# An antibody Fv against an Aliidiomarina histidine kinase

The target was a histidine kinase from Aliidiomarina, possibly a single domain of the protein.

Target sequence: MNSRNNQAIDWDLINQYRTLLGHDGLNDSIAMLQRVMPDYVVELKAAVVARDERTTRSQAHKIKGSCRSLGLMRVGEVMAWLEKEQWQWQEVDETVAAWPAQFEQDSALLTQG

Starting Fv: VH: EVQLQESGPSLVKPSQTLSLTCSVTGDFVDFILISWIRKFPGNKLEYMGYISFSGRKYYHPSLKSRISITRDTSKNQYYLQLNSVTTEDTATYYCARLFLVYWGQGTSVTVSS VL: DIVLTQSPATLSVTPGDSVSLSCRASQSVSKDFHWYQQKSHESPRLLIKYISILDSGIPSRFSGSGSGTDFTLSINSVETEDFGMYFCQQLGPGGATFGGGTKLEIK

Predicted starting complex, target first:
Amino acid sequence: MNSRNNQAIDWDLINQYRTLLGHDGLNDSIAMLQRVMPDYVVELKAAVVARDERTTRSQAHKIKGSCRSLGLMRVGEVMAWLEKEQWQWQEVDETVAAWPAQFEQDSALLTQG
Amino acid sequence: EVQLQESGPSLVKPSQTLSLTCSVTGDFVDFILISWIRKFPGNKLEYMGYISFSGRKYYHPSLKSRISITRDTSKNQYYLQLNSVTTEDTATYYCARLFLVYWGQGTSVTVSS
Amino acid sequence: DIVLTQSPATLSVTPGDSVSLSCRASQSVSKDFHWYQQKSHESPRLLIKYISILDSGIPSRFSGSGSGTDFTLSINSVETEDFGMYFCQQLGPGGATFGGGTKLEIK
Repeated sequence: MNSRNNQAIDWDLINQYRTLLGHDGLNDSIAMLQRVMPDYVVELKAAVVARDERTTRSQAHKIKGSCRSLGLMRVGEVMAWLEKEQWQWQEVDETVAAWPAQFEQDSALLTQG
Repeated sequence: EVQLQESGPSLVKPSQTLSLTCSVTGDFVDFILISWIRKFPGNKLEYMGYISFSGRKYYHPSLKSRISITRDTSKNQYYLQLNSVTTEDTATYYCARLFLVYWGQGTSVTVSS
Repeated sequence: DIVLTQSPATLSVTPGDSVSLSCRASQSVSKDFHWYQQKSHESPRLLIKYISILDSGIPSRFSGSGSGTDFTLSINSVETEDFGMYFCQQLGPGGATFGGGTKLEIK
């Protein structure tokens, strides 16, 4: 039933949104997420630069919830790791630097399909 | 964890407007589609409508002339208004999210003289 | 307008019995078809999503099957906590539609 793309994106959830909201309503929701995410990432990066663990984890939680609400499971899982797991700041630096490109790639899949 | 709590009057007179609030609390909640559902005394469930993340609304055709669903995103509150109520609107009213996966506790409303 | 008709309206059983609850749609529905349980004084709880997939935490004694217009919820060896109302639900462009429910009660 599931393809590799289902692991990055919860297509069952996206299809429910498409059914309920229509094509335009789904696209409006995706566009809204894409519009706010740069600001969320700026706040995350500021907390990481400051080595503020509590704020880093709380901002990761916010980004995780926003991603999962629109079925972006792969990029949401990265934020779940940042929120809940034991890590070193070097790992966080690398992860947060790479995350925006993966978000753009995965969110673009929502508009293609 | 995100929690949903319905609130409003338990008794409304016929011909008045029923106004209910769904308060969304807990973890961060930027991208929520809220549905309203009611359960009549005979255990029949009726889907009433929704408001999406971008403010798009849907109302069940049987209610379309009487219903309004709105929100205040700064308060994380979602509102149901049902005009010109009759005793047939006596029900338990629920808000729900994530396509009816998570439900509030419900609030019981009686319409009676 | 899609109508979901559940039968029977009431099903009286002894714990340990295996049962099937029926839901029939007035026209063919997609795989966006789900089952809910509602116990007295509780909110509805999702049991089975997309016809046959158990929601997280739902015991394996529950199963779902069907396609098109005919759908079945099965409970293998009913336990005392299973008594209550069961609703089928489909999602379409006009929002959600619920069946009238089946009450599962102790005999």

The site was helical, with hydrophobic residues such as L20, L21, M32 and L33 among polar ones such as D12, Q16, H61 and S69. Residues labelled VH or VL belong to the antibody, numbered sequentially along each chain; all others belong to the target. Every structure was computed, and every effect came from comparing predicted interfaces, not from measurement.

1. The candidate with VH F28Y and VL G92S was predicted to bind tighter than the starting design. In CDR-H1, VH Y28 still lay against H61 but left K62, while VL S92 in CDR-L3 only grazed T19. Neither contact explained the gain, although VH F53 newly reached L21 and VL L91 reached L20. Both changes were kept.

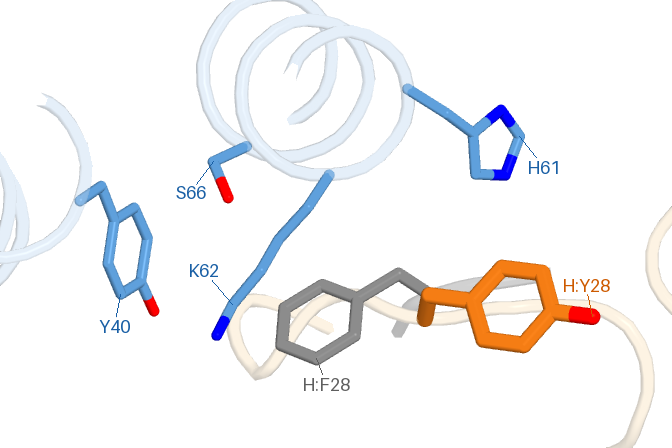
VH F28Y near Y40, H61, K62 and S66, with the old side chain gray, the new one orange and target residues blue. Throughout, dashed lines are the polar contacts of just the one model drawn; only those that persist from model to model count as bonds in the text.

2. With VH Y28F and VL Y50R, predicted binding fell sharply. VH F28 shifted from H61 to G65. In CDR-L2, VL R50 traded a hydrogen bond to the D12 backbone for a salt bridge with D12, while VL K31 lost its own. The two positive side chains may have competed for one carboxylate.

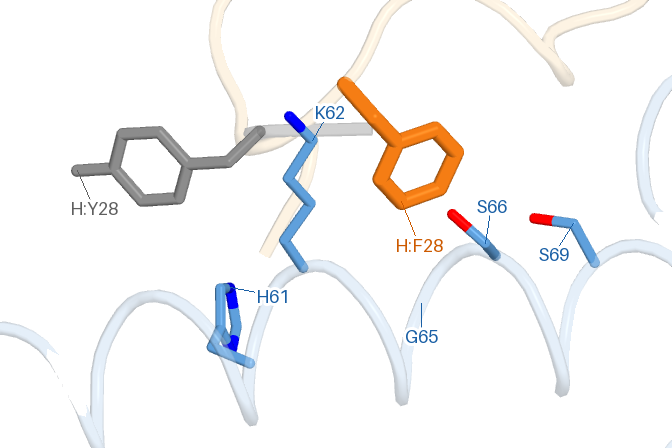
VH Y28F with H61, K62, G65, S66 and S69.

3. The candidate with VL Y50F and VL L91E was a worse predicted binder than the running best. Without the hydroxyl, VL F50 could not hydrogen-bond to the D12 backbone. VL E91 bonded to Q16 but gave up leucine's packing on T19 and L20, apparently a poor exchange.

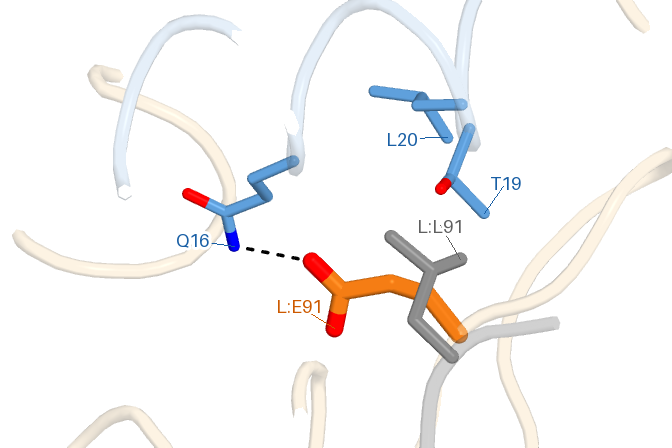
VL L91E with Q16, T19 and L20.

4. The consequence of VH S54T and VH L98F was stronger modelled binding. In CDR-H2, threonine kept the D28 contact and, with its extra methyl group, added M32. In CDR-H3, a residue that had only brushed Y17 now rested against L13. Either added nonpolar contact could have helped, and both changes were carried forward.

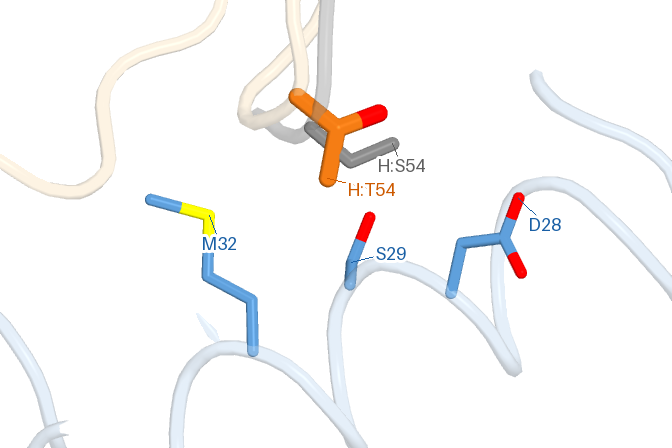
VH S54T with D28, S29 and M32.

5. For VH L33R and VH F99K, the computed verdict was much weaker binding. VH R33 abandoned L20 and L21 for Y17 and the S69 backbone, and VH K99 left Q16 and L20 for L13. VH Y50 also lost its bond to the L20 backbone. Two charges probably suited this leucine-rich surface badly.

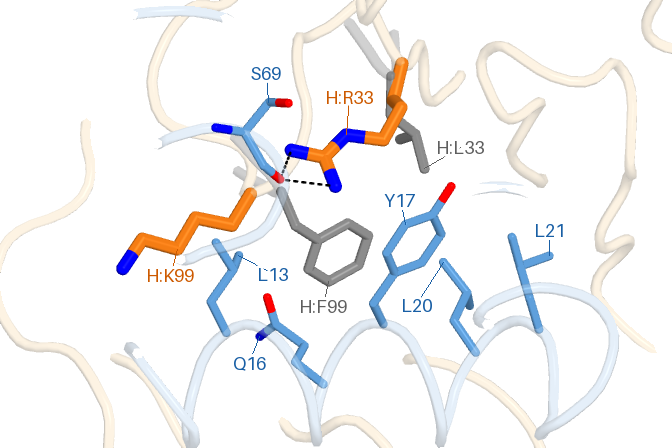
VH L33R and VH F99K with L13, Q16, Y17, L20, L21 and S69.

6. The VH F31D and VH Y50I candidate was expected to bind far more weakly than the running best. VH F31 had nestled among M32, L33, V36, S66 and L70; aspartate kept only S66 of these, adding a hydrogen bond to it. VH I50 scarcely reached L20 and L21 and lost the backbone bond. Two hydrophobic patches thus lost their aromatic cover.

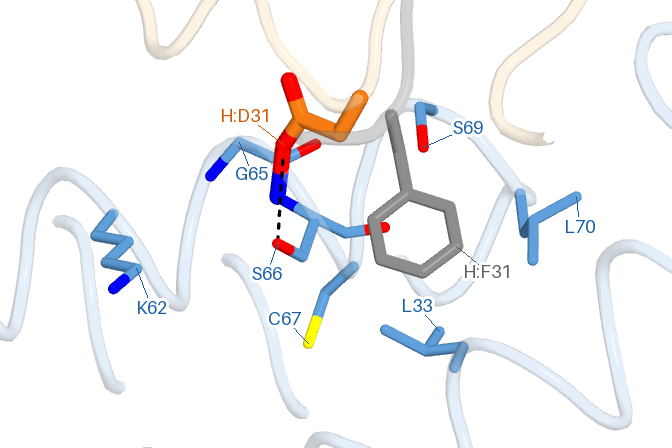
VH F31D with L33, K62, G65, S66, C67, S69 and L70.

7. When VH F31L and VH F99L were made, predicted binding went down. VH L31 held M32 and L33 but not V36, S66 or L70, whereas VH L99 kept the contacts with Q16 and L20. This suggested an underfilled pocket at VH 31, though polar links to H61, D12 and Q16 also disappeared.

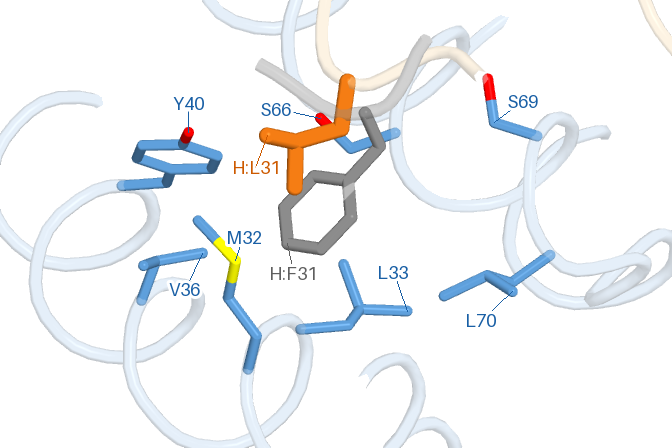
VH F31L with M32, L33, V36, Y40, S66, S69 and L70.

8. VH I32W and VH F99P gave a better predicted binder than the running best. VH 32 made no lasting target contact before or after. VH P99 moved from Q16 and L20 to L13, VH F98 settled against Q16, Y17 and L20, and VH R97 gained a hydrogen bond to S69. Proline may have favorably reshaped CDR-H3, though an indirect effect of tryptophan was also possible. Both changes were kept.

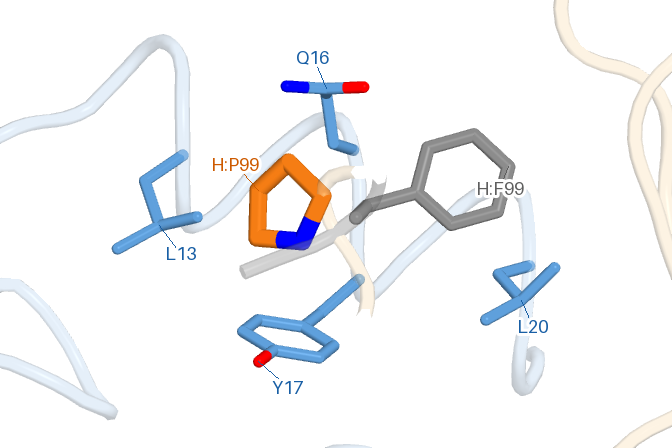
VH F99P with L13, Q16, Y17 and L20.

9. VH R56Q and VL D32H left modelled binding about the same. Glutamine gave up packing on D24 and G25 and a salt bridge with D28, but bonded to the L21 backbone. In CDR-L1, histidine firmed up faint contacts with N15 and Q16. Gains and losses may have cancelled, and neither change was adopted.

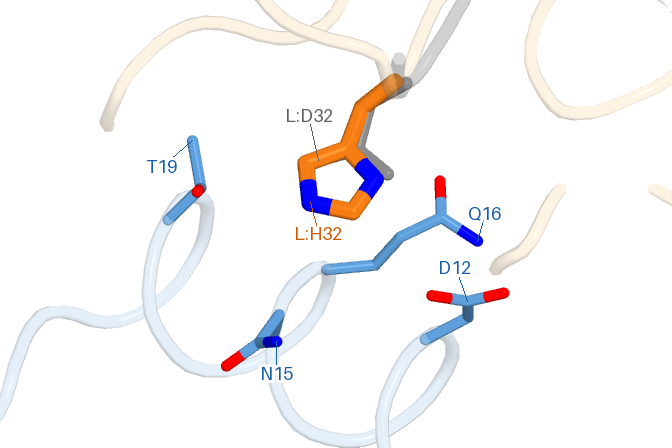
VL D32H with D12, N15, Q16 and T19.

10. With VH R97Y and VL G94F, computed binding worsened greatly. VH Y97 lost arginine's hydrogen bond to S69. VL G94 had formed a backbone-to-backbone bond with L20, but phenylalanine held no stable contact, perhaps because that close approach depended on glycine's small size or flexibility.

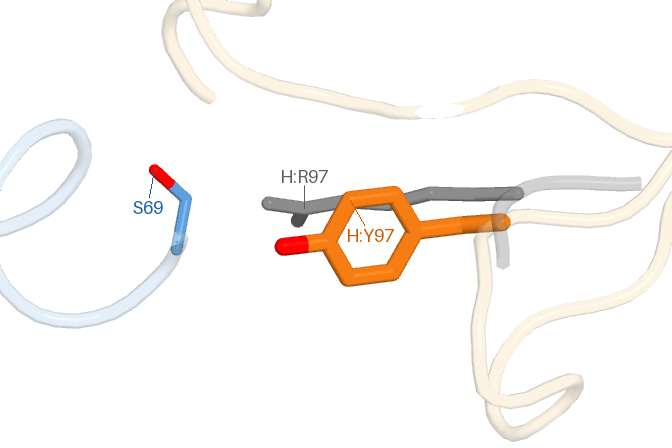
VH R97Y with S69.

11. The candidate carrying VH F31V and VL Y50R was predicted to bind far more weakly than the running best. Valine, seemingly too short, lost M32, L33, V36 and S66. VL R50 lost tyrosine's packing and hydrogen bond with Q16, and again paired with D12 as VL K31 let go.

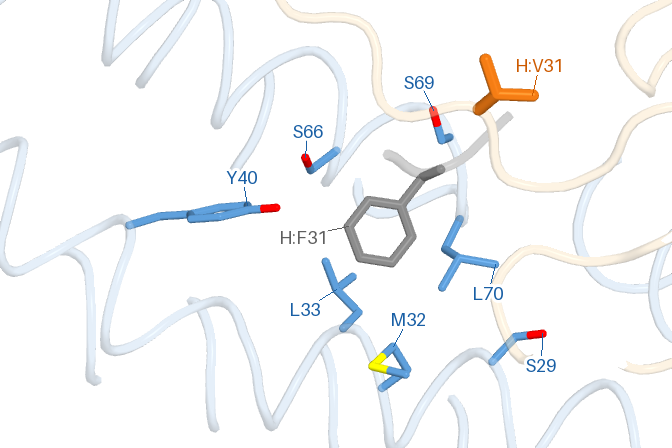
VH F31V with S29, M32, L33, Y40, S66, S69 and L70.

12. After VH D27S and VH F98L, expected binding dropped steeply. Serine lost aspartate's hydrogen bond to H61. VH L98 retained every partner of the phenylalanine, including its backbone bond to Y17, though it may have covered them less fully. The contacts only partly accounted for so large a fall.

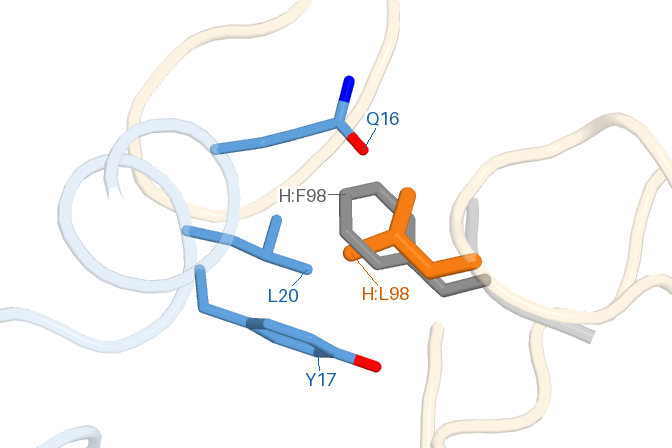
VH F98L with Q16, Y17 and L20.

13. VH D27E and VH L33F made a poorer predicted binder than the running best. Glutamate still bonded to H61, and phenylalanine still lay against Y17, L20 and L21. These contacts offered no explanation, although either larger side chain might have fitted less comfortably.

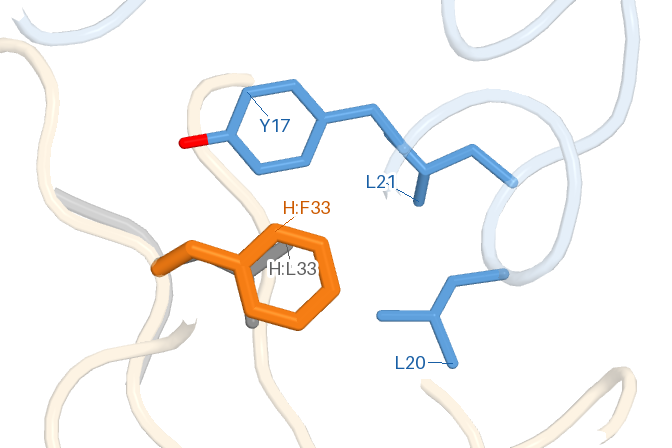
VH L33F with Y17, L20 and L21.

14. The result of VH D30Y and VH F31Y was weakened binding in the prediction. VH Y30 forfeited both a hydrogen bond to Y40 and a salt bridge with K62. VH Y31 kept M32 and V36 and gained Y40 and a backbone bond to S69, but lost L33 and S66. Its hydroxyl may have displaced the ring within the pocket.

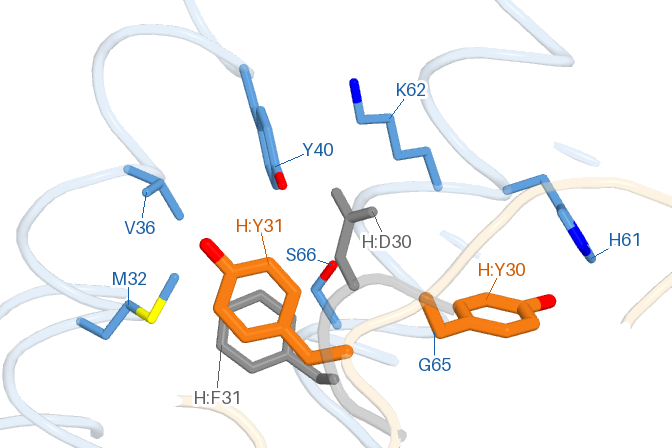
VH F31Y and VH D30Y with M32, V36, Y40, H61, K62, G65 and S66.

15. For VH Y28F and VL D32L, predicted binding held roughly steady. Either ring at VH 28 lay against H61 and K62, and VL L32 made closer contact with Q16 and T19 than aspartate had. This pointed to VL Y50R as the likelier cause of the second candidate's fall. Neither change was retained.

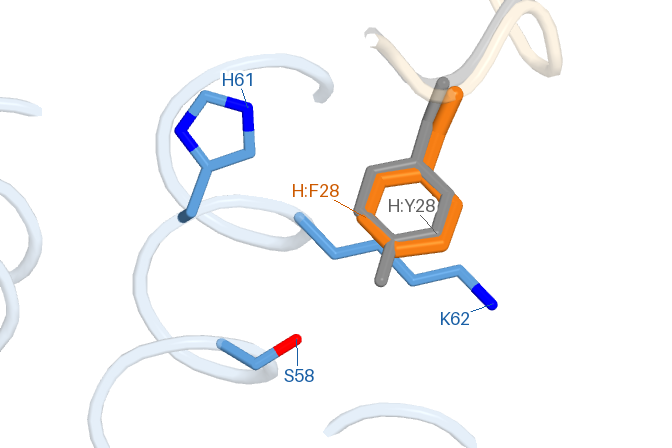
VH Y28F with S58, H61 and K62.

16. The VH D27W and VL P93L candidate was modelled as binding more weakly than the running best. Tryptophan exchanged the H61 hydrogen bond for packing on K64 and G65, and VH Y28 lost H61 too. VL L93 gained a backbone bond with T19, which apparently did not compensate.

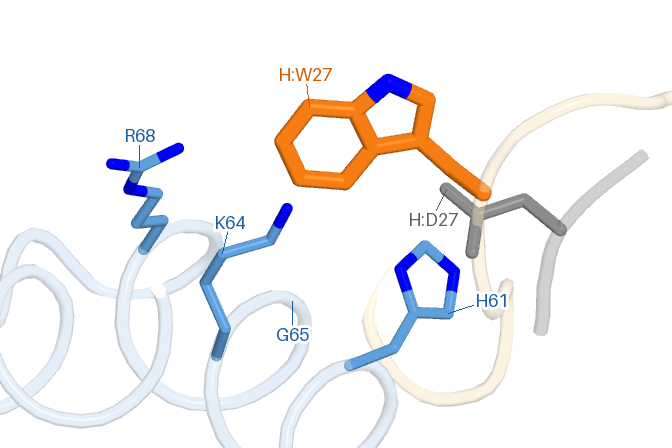
VH D27W with H61, K64, G65 and R68.

The best design overall was the eighth candidate, carrying VH F28Y, I32W, S54T, L98F and F99P with VL G92S. It was predicted to bind far better than the start, with a confidently modelled interface.

Final Fv: VH: EVQLQESGPSLVKPSQTLSLTCSVTGDYVDFWLISWIRKFPGNKLEYMGYISFTGRKYYHPSLKSRISITRDTSKNQYYLQLNSVTTEDTATYYCARFPLVYWGQGTSVTVSS VL: DIVLTQSPATLSVTPGDSVSLSCRASQSVSKDFHWYQQKSHESPRLLIKYISILDSGIPSRFSGSGSGTDFTLSINSVETEDFGMYFCQQLSPGGATFGGGTKLEIK

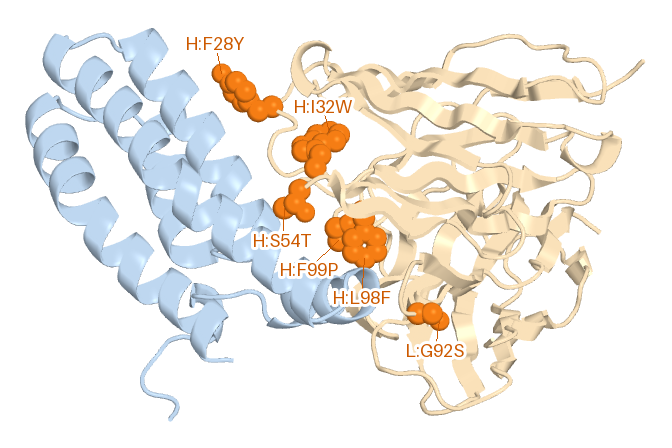
The final complex, with the target pale blue, the binder pale orange and side chains that differ from the start as orange spheres.

Because changes came in pairs, preferences at single positions remained inferences. The predictions favored a hydrophobic center: phenylalanine at VH 31 against M32, L33 and V36, and VH L33, Y50 and F98 over the patch formed by Y17, L20 and L21. The best design also placed proline at VH 99 and threonine at VH 54.

Around that center, the predictions favored polar partners: aspartate at VH 27 for H61 and at VH 30 for Y40 and K62, arginine at VH 97 for S69, and tyrosine at VL 50 for D12 and Q16. Leucine suited VL 91 and glycine VL 94. VH 28 accepted phenylalanine or tyrosine, and VL 32 appeared tolerant. The predictions argued against charges on the hydrophobic patches, smaller side chains at VH 31, arginine at VL 50, and bulky rings in place of the hydrogen-bonding residues at the rim.